Interviewer: A target glutamate near the end of a helix sits between both chains of this antibody Fv, paired with light-chain arginines. It belongs to a bacterial uroporphyrinogen decarboxylase (URO-D) domain-containing protein.

The target sequence is: MEPFLRYTQLRGLERAMLDLVEKPDIVDYCLEQIFQLYYRITMGIFDEIGNKVLLTMVAEDLGSQETLLFSPDTIRKFLLPRMKKMMGLAHENGSWVITHSDGAIRDIIPDLIDCGMDVLNPVQWRCKGMDRKLLKQDFGNKICFHGAMDNQYTMPFGTVDQVKQEVIDNIRILGENGGYFLGPCHNLQSITPPENIVAMYETAYENGWY

The starting Fv is: VH: EVQLQESGPSLVKPSQTLSLTCSVTGDSVTGNGWSWIRKFPGNKLEYMGYINRNGRTRYHPSLKSRISITRDTSKNQHYLQLSSVTTEDTATYYCANNRPYYWGEGTLVTVSA VL: DIVLTQSPATLSVTPGDSVSLSCRASQSDFIRLHWYQQKSHESPRLLIKYINQRFSGIPSRFSGSGSGTDFTLSINSVETEDFGMYFCQQSDYEPRTFGGGTKLEIK

Computed backbone of the complex, before any changes:
């Protein structure tokens, strides 16, 4: 569920970003209409099979390499209220919530936790402010982490030994006392060596025991 | 078919803890979510809170300091505890599934000295 | 908290009449709005879920409609078994809330 992303597909990215400043009431109305469609569909799914749903993804693209894509106040005003409503629906149906947001999003993590996020994905730790140790220290008692295998360098361009070491590092850092789901930060690129994929999962299997 | 039955005291003194049991038949207490709702004199309904199938609870903010909803899988029951009751807690108490679609028969609880 | 205002508080009718019961919300953007019936000495019974979806086993004379802040339960040709209290309820916003009810009674 990504209402603002859909708005950008209808309006164009540059125009959508300007609309947030110039036409906030129109943006809010459009986001609500898009959200209502997703919310009705999700509600129907939970009414039919909700007791079988373990994880629900509630996502938006909030960050770049260096900073949030929007001010925290913009995120709180236009994005979080609808994310919170969807997360609440998931929780009422016994589902855990995983939130996918790329990039440098540390400043909004407390707000996402307050909305109901249970698992943070993908943990792009090369992005500014996304240090794995600090994230685990500050938020590890409230949320789990998913991902953290770097898809910018390590997976496509790293050696097998670099992949293995990163798996061990991620398990040691993010997996301390549990709460880590190992995986790549995004869909693996087609250039990713198969031996790096095998190394990632084999190393995780060998080292993921307590 | 799911059946729900409340049980517990009909009279509780002020400052005591109100404790009610909901017995569930036709479903597993851990396979679903369960709610408590109360109806005051004058037909006002209040949604008190729930426990979902993974054990997470959510409570009405005005009750959050006094309410506890728990369950016992071996007895297929879930429970309401409401501490520090006053006469304003006099109501008919219902257990229900967490939609709620199915309700128990209800039990009147009077808080009086 | 979301306030659901039901009107009228009491509606007196003769069996065979068709009636509409109103539920008005303090804000918009609901789809998890439900209608319940409670007869004397009985527990509430779900009639309509999600504004307009009749629950299993509910007679077709009951229907729901509405959007925005205004929602309606309609009963086509009231039967003697229909007298009692009717409540609307929303689950879109925490805390979940109920309307104050409409009493449907014989004229």
């Amino acid at each position: 569920m990504e209402p603002f992303l859909r708005y950008t597909q209808l309006r164009g990215l540059e125009r959508a970003m300007l609309d947030l400043v110039e036409k906030p009431d129109i943006v809010d109305y459009c986001l609500e209409q898009i959200f209502q469609l997703y919310y009705r569909i999700t509600m129907g799914i939970f009414d039919e099979i909700g007791n079988k749903v373990l994880l629900t993804m509630v996502a938006e693209d909030l960050g770049s390499q260096e900073t949030l894509l929007f001010s925290p106040d913009t995120i709180r005003k236009f994005l979080l209220p609808r994310m919170k409503k969807m997360m609440g629906l998931a929780h009422e149906n016994g589902s855990w919530v995983i939130t996918h947001s790329d990039g440098a999003i540390r400043d909004i993590i407390p707000d996402l936790i307050d909305c109901g996020m249970d698992v943070l994905n993908p943990v792009q730790w090369r992005c500014k402010g996304m240090d794995r140790k600090l994230l685990k220290q500050d938020f590890g008692n409230k949320i789990c982490f998913h991902g953290a295998m770097d898809n910018q360098y390590t997976m496509p361009f790293g050696t097998v030994d670099q992949v293995k070491q990163e798996v061990i590092d991620n398990i040691r850092i993010l997996g301390e006392n549990g709460g880590y789901f190992l995986g790549p930060c995004h869909n693996l690129q087609s250039i990713t060596p198969p031996e790096n994929i095998v190394a990632m999962y084999e190393t995780a299997y060998e080292n993921g025991w307590y | 078919e799911v059946q729900l039955q409340e049980s517990g005291p009909s009279l509780v003194k002020p400052s005591q803890t109100l404790s009610l049991t909901c017995s569930v038949t036709g479903d597993s207490v851990t396979g679903n979510g369960w709610s408590w709702i109360r109806k005051f004199p004058g037909n006002k309904l209040e949604y008190m809170g729930y426990i979902n199938r993974n054990g997470r609870t959510r409570y009405h903010p005005s009750l959050k300091s006094r309410i506890s909803i728990t369950r016992d899988t071996s007895k297929n029951q879930h429970y309401l505890q409401l501490s520090s009751v006053t006469t304003e807690d006099t109501a008919t108490y219902y257990c229900a599934n967490n939609r709620p679609y199915y309700w128990g028969e209800g039990t009147l609880v009077t808080v009086s000295a | 908290d979301i306030v659901l205002t039901q009107s009228p508080a009491t509606l007196s009718v003769t069996p065979g009449d068709s009636v509409s019961l109103s539920c008005r919300a303090s804000q918009s953007d609901f789809i998890r709005l439900h209608w319940y019936q409670q007869k004397s000495h009985e527990s509430p019974r779900l009639l309509i879920k999600y504004i307009n979806q009749r629950f299993s086993g509910i007679p077709s004379r009951f229907s729901g409609s509405g959007s925005g802040t205004d929602f309606t339960l309609s009963i086509n040709s009231v039967e003697t078994e229909d007298f009692g209290m009717y409540f609307c309820q929303q689950s879109d916003y925490e805390p979940r809330t109920f309307g104050g009810g409409t009493k449907l009674e014989i004229k």

Designer: That glutamate is E92. All structures and outcomes here are computed predictions, and real binding could differ. Numbering runs sequentially along each chain. HC and LC mark the antibody's heavy and light chains, and unmarked residues are the target's.

Interviewer: What happens with HC G31→S + HC G33→A, in CDR-H1?

Designer: HC G31 grazes N51, and HC G33 has no steady contact. The variant brings a predicted gain and becomes the template, the design we build on and compare against. The serine still grazes N51, the alanine brushes E92, and LC Y50 gains a hydrogen bond to D47. Replacing flexible glycines may steady the loop.

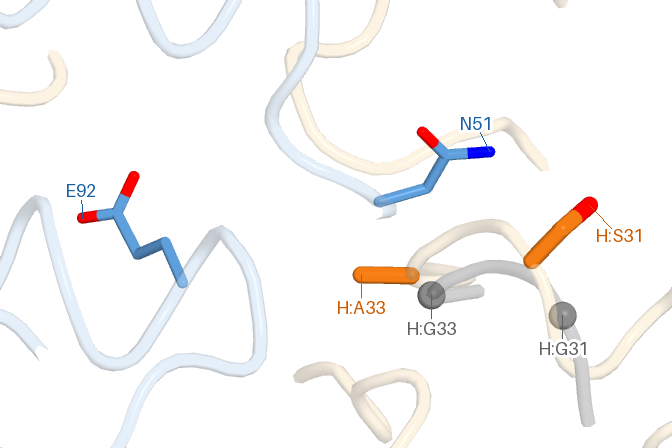
HC G31→S + HC G33→A beside N51 and E92, with old side chains gray, new ones orange and target residues blue. These views use one predicted model apiece and draw its polar contacts as dashes; the text counts only contacts that most of the models share.

Interviewer: And HC N32→D + LC I31→T?

Designer: HC N32 makes no lasting contact, while LC I31, in CDR-L1, rests against Q36, Y39 and M43. Predicted affinity rises, so both are carried forward. The threonine lies against Y39, R40 and M43, and the aspartate stays off the target. A small polar residue may suit this partly polar helix face, though either substitution could be responsible.

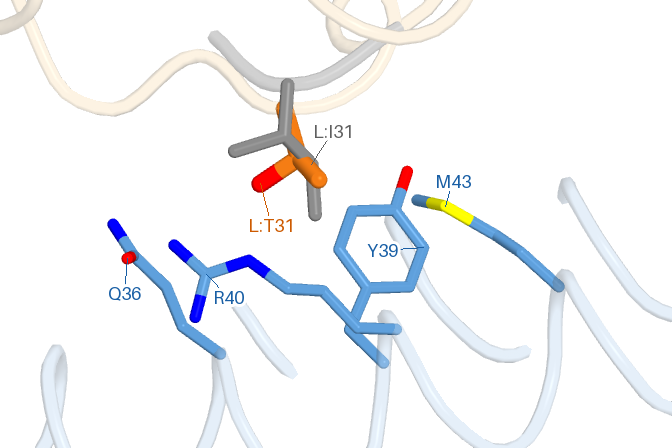
LC I31→T with Q36, Y39, R40 and M43.

Interviewer: What about HC P100→K + LC Q53→E?

Designer: These sit in CDR-H3 and CDR-L2, and neither steadily touches the target. The predicted effect is positive, and both join the template. The glutamate just reaches R40, plausibly a favorable charge pairing. The lysine makes no contact, but nearby HC N98 gains a hydrogen bond to E92, and HC R99 trades its salt bridge with D47 for a bond to that residue's backbone.

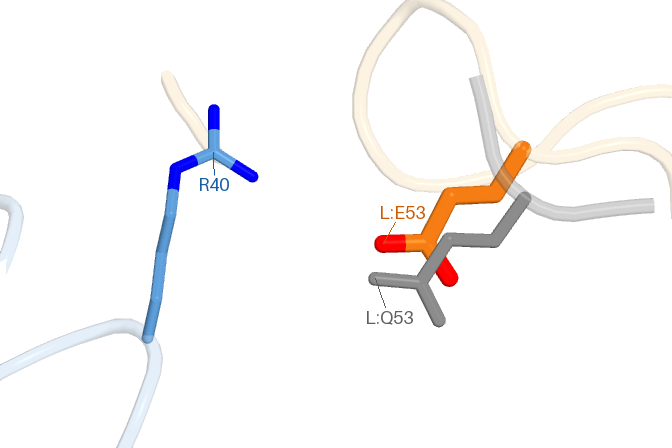
LC Q53→E near R40.

Interviewer: How does HC R53→E + HC N54→S + HC R99→V + LC D92→T fare?

Designer: In CDR-H2, HC R53 hydrogen-bonds to the backbone of G50, V53, N93 and G94, and HC N54 to that of G94. HC R99 bonds to the F46 and D47 backbone, and LC D92, in CDR-L3, to Y39. The predicted loss is large, so the template stands. No reliable binding arrangement emerges. Arginine donates hydrogen bonds to backbone carbonyls, which glutamate and valine side chains cannot, so those may be the costly substitutions.

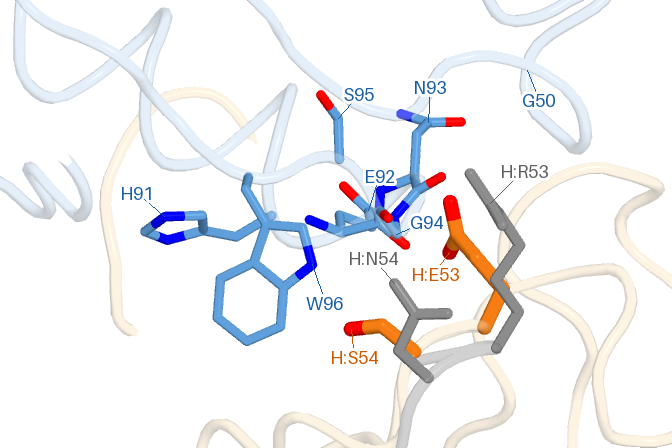
HC R53→E + HC N54→S laid onto the template's pose, near G50 and the stretch from H91 to W96.

Interviewer: Consider HC Y50→K + HC N54→F + HC N98→Y + LC R96→N.

Designer: HC Y50 leans on E92, HC N98 hydrogen-bonds to it, and LC R96 forms a salt bridge with it, while HC N54 holds G94. This variant underperforms badly in silico and is dropped. The lysine pairs with E92, the tyrosine bonds to N93, the phenylalanine covers G94 and W96, and the asparagine loses touch. Apparently a new salt bridge cannot make up for disturbing the surroundings of E92.

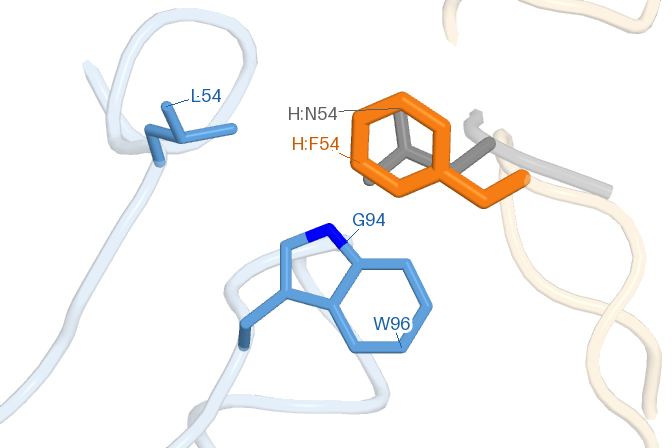
HC N54→F with L54, G94 and W96.

Interviewer: What of HC N52→R + LC D92→N?

Designer: HC N52 hydrogen-bonds to the H91 backbone, and LC D92 to Y39. Predicted affinity falls steeply, and the pair is set aside. The complex cannot be modelled with confidence. Arginine may be too long for the asparagine's place, though the lost LC charge could also matter.

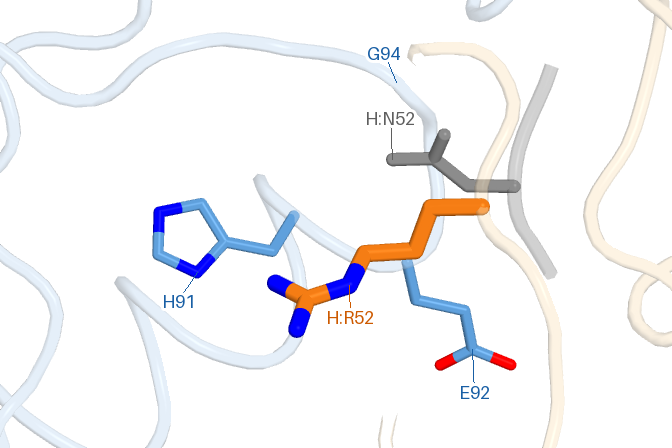
HC N52→R laid onto the template's pose, by H91, E92 and G94.

Interviewer: Take HC R99→I + LC T31→K.

Designer: HC R99 bonds to the F46 and D47 backbone. LC T31 sits against Y39, R40 and M43, and in this template hydrogen-bonds to Q36. The pair is predicted to be very harmful and is not kept. Isoleucine merely touches N93, while lysine loses Q36 and brings positive charge close to R40. Lost bonds and repulsion may both contribute.

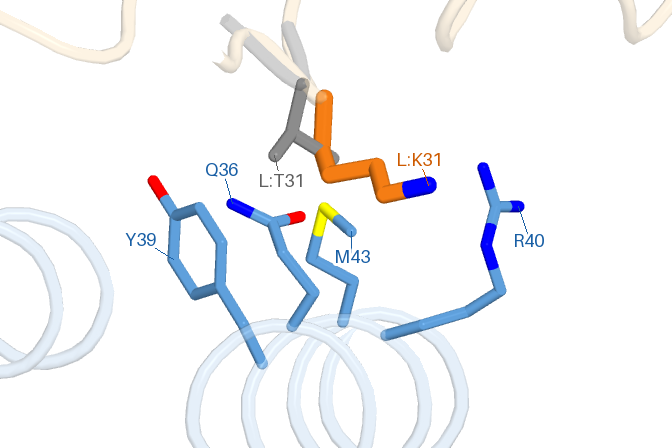
LC T31→K with Q36, Y39, R40 and M43.

Interviewer: And HC Y50→P + LC D29→E?

Designer: HC Y50 rests on E92. LC D29 lies near the acidic D28 and E32, and its backbone bonds to K85. There is a large predicted loss, leaving the template unchanged. Proline loses E92, and the glutamate stays near E32 without the K85 bond. HC N52 and HC R53 also lose backbone bonds, suggesting that proline unsettles CDR-H2.

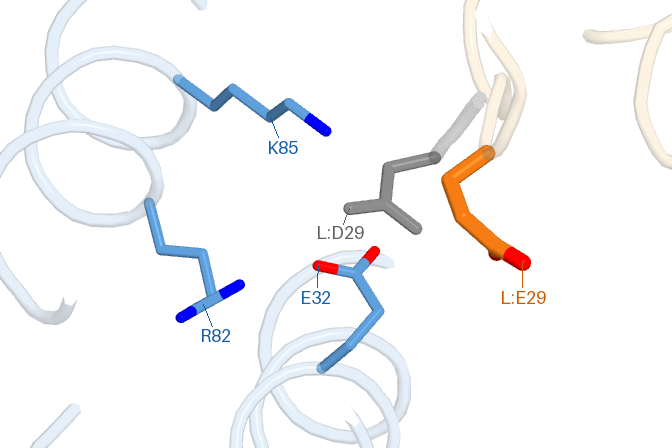
LC D29→E with E32, R82 and K85.

Interviewer: What does HC R53→L + LC R32→W do?

Designer: HC R53 grips the backbone around G50 and G94. LC R32 lies against Y39 and M43 and forms a salt bridge with E92. The predicted effect is strongly negative, so neither stays. The model finds no dependable placement, perhaps because hydrophobic replacements leave the carbonyls and E92 short of partners.

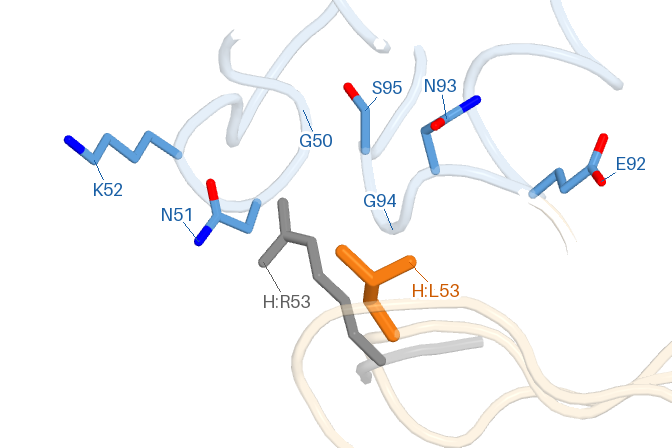
HC R53→L laid onto the template's pose, among G50, N51, E92, N93 and G94.

Interviewer: How about HC N52→L + HC R56→W + HC R99→V + LC Y50→K?

Designer: HC N52 and HC R99 bond to target backbone. HC R56 hydrogen-bonds to H91, lies on W96 and pairs with D118, and LC Y50 covers M43. Predicted affinity falls sharply, and the variant is discarded. Its position on the target is uncertain. Stripping polar bonds from both CDR-H2 and CDR-H3 is a likely cause.

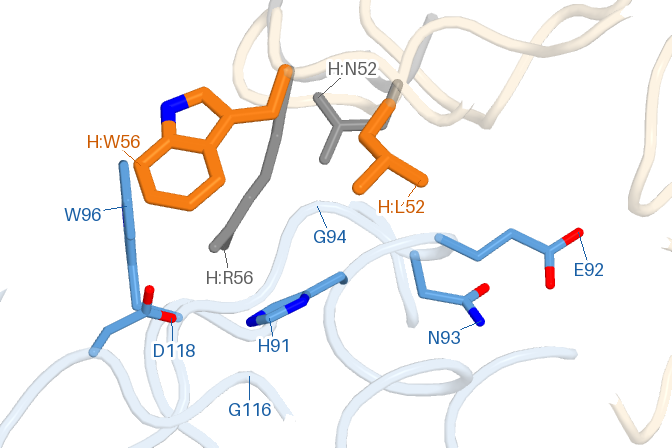
HC R56→W + HC N52→L laid onto the template's pose, near H91, G94, W96 and D118.

Interviewer: Now HC Y50→L + HC N54→H + LC T31→W + LC R32→W?

Designer: HC Y50 and LC R32 meet E92, HC N54 meets G94, and LC T31 faces the Y39 helix. The variant underperforms the template by far in silico and goes no further. No convincing complex forms in the model. Adjacent tryptophans may crowd the helix, and E92 again loses a charged partner.

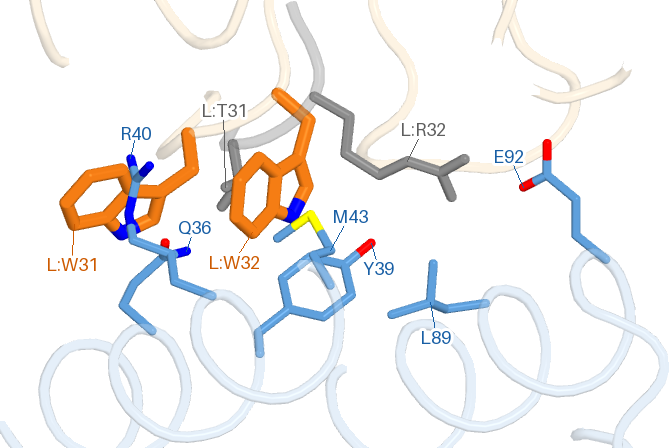
LC R32→W + LC T31→W laid onto the template's pose, by Y39, R40, M43, L89 and E92.

Interviewer: What follows from HC R53→K + HC R99→G?

Designer: Both arginines hydrogen-bond to target backbone. The result is a predicted loss, and the template holds. Lysine still lies against N51 and G94 but bonds only to the N51 backbone, while glycine makes no steady contact. Charge alone may not replace the broad bonding reach of HC R53, although the glycine confounds that reading.

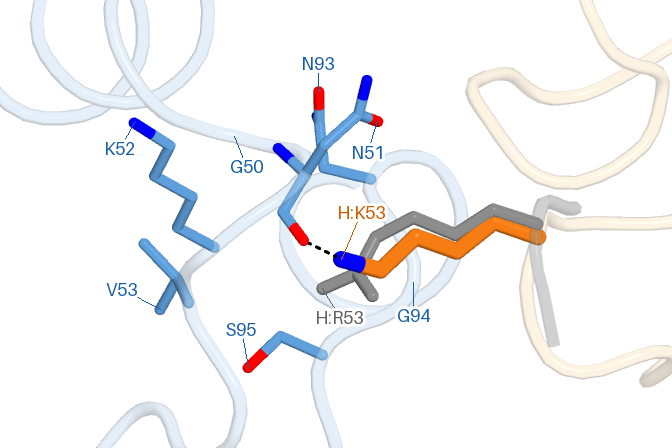
HC R53→K with G50, N51, V53, N93 and G94.

Interviewer: And HC N52→D + HC R56→Y?

Designer: Both original residues bond to H91, and HC R56 also pairs with D118. These substitutions are predicted to be harmful together, so they are left out. Aspartate only touches G94, and tyrosine only W96. HC R58 picks up a bond to H91, but that seemingly cannot replace the original bonds and salt bridge.

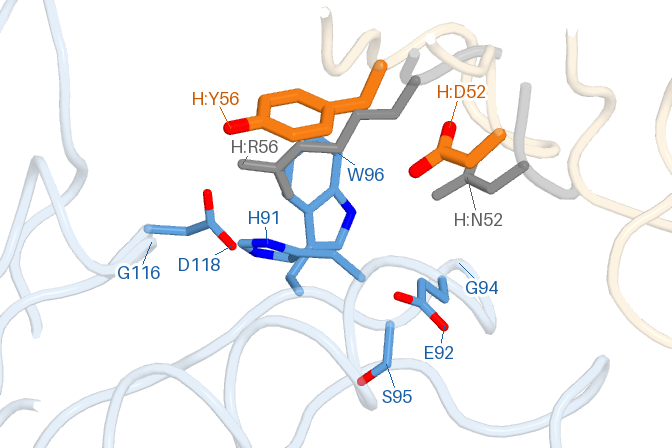
HC R56→Y + HC N52→D with H91, G94, W96 and D118.

Interviewer: What about LC T31→Y + LC R96→P?

Designer: LC T31 bonds to Q36, and LC R96 pairs with E92. Predicted affinity is about unchanged, and the template is retained. Tyrosine bonds to E32 and lies along Q36, Y39 and M43, while proline loses the target. So the LC R96 salt bridge may be dispensable, or the tyrosine may offset its loss.

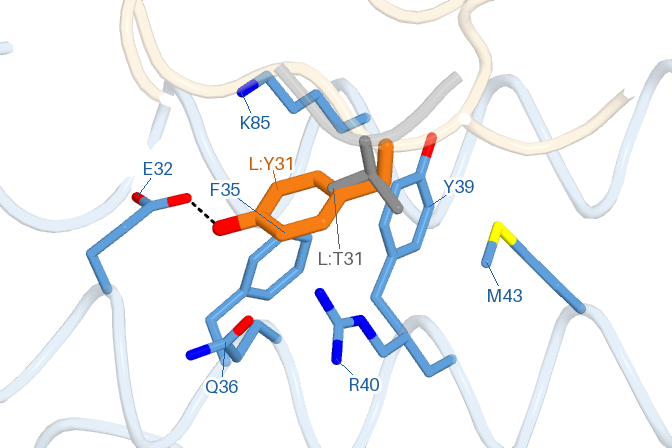
LC T31→Y with E32, Q36, Y39, R40 and M43.

Interviewer: How does HC R56→L + LC Y93→L compare?

Designer: HC R56 engages H91, W96 and D118, and LC Y93 both rests on and hydrogen-bonds to K85. The predicted effect is negative, and neither is adopted. The HC leucine has no steady contact, while the LC leucine touches K85 without bonding. The lost polar interactions probably explain it.

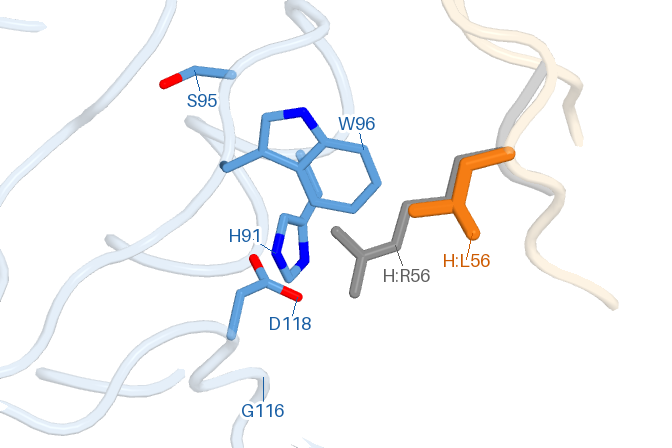
HC R56→L with H91, W96 and D118.

Interviewer: Consider HC Y50→D + LC D92→N.

Designer: HC Y50 lies on E92, and LC D92 bonds to Y39. A large predicted loss rules the pair out. The aspartate loses contact, and the asparagine touches M43 and bonds to Y39 through backbone. Every variant replacing HC Y50 does far worse, suggesting its ring matters, but the same holds for LC D92, and neither is changed alone.

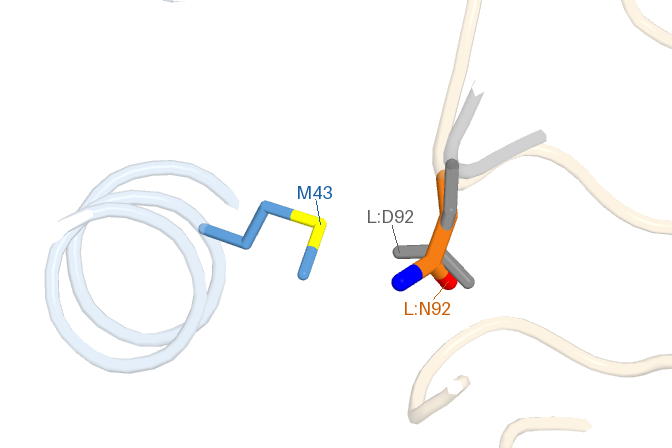
LC D92→N near M43, with the template laid onto the variant's pose.

Interviewer: And HC R58→L + HC R99→K + LC L33→F + LC Y50→I?

Designer: HC R58 grazes H91, HC R99 bonds to the F46 and D47 backbone, LC L33 has no steady contact, and LC Y50 covers M43. The variant outperforms the template in silico and replaces it. Lysine bonds to the F46 backbone and to N93, and isoleucine keeps the M43 contact, while leucine and phenylalanine stay off the target. Unlike valine, isoleucine or glycine at HC 99, lysine remains a long, positive hydrogen-bond donor. That may explain why it is tolerated, but the contacts do not reveal the source of the gain.

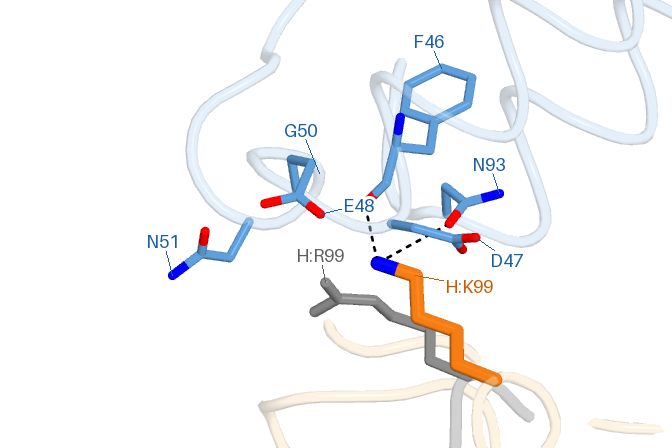
HC R99→K with F46, D47, G50, N51 and N93.

Interviewer: Which design comes out best overall?

Designer: That last one, with a confidently modelled interface and a large predicted gain over the start. It carries HC G31→S + HC N32→D + HC G33→A + HC R58→L + HC R99→K + HC P100→K + LC I31→T + LC L33→F + LC Y50→I + LC Q53→E.

Its sequence is: VH: EVQLQESGPSLVKPSQTLSLTCSVTGDSVTSDAWSWIRKFPGNKLEYMGYINRNGRTLYHPSLKSRISITRDTSKNQHYLQLSSVTTEDTATYYCANNKKYYWGEGTLVTVSA VL: DIVLTQSPATLSVTPGDSVSLSCRASQSDFTRFHWYQQKSHESPRLLIKIINERFSGIPSRFSGSGSGTDFTLSINSVETEDFGMYFCQQSDYEPRTFGGGTKLEIK

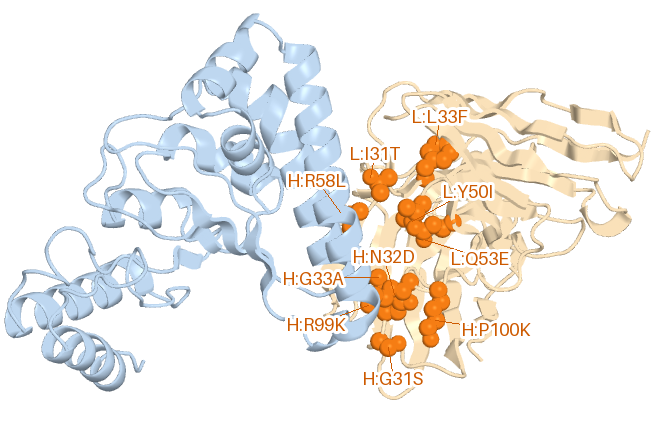
The whole final complex, with the target pale blue, the binder pale orange and side chains that differ from the start as orange spheres.

Interviewer: So what does this target want from a binder?

Designer: The predictions favor hydrogen-bond donors for its exposed backbone: arginine at HC 53, asparagine at HC 52 and HC 54, and lysine or arginine at HC 99. Around E92 they favor HC Y50, HC N98 and LC R32, with LC R96 apparently more negotiable. HC R56 suits H91 and D118, while LC D92 and LC Y93 serve Y39 and K85.

Along the Y39 helix, they favor threonine or perhaps tyrosine at LC 31, a hydrophobic side chain at LC 50 over M43, and glutamate at LC 53 opposite R40. They disfavor hydrophobic replacements for the backbone-bonding residues, tryptophan at LC 32, and positive charge beside R40. Because the substitutions all come in groups, each preference remains an inference.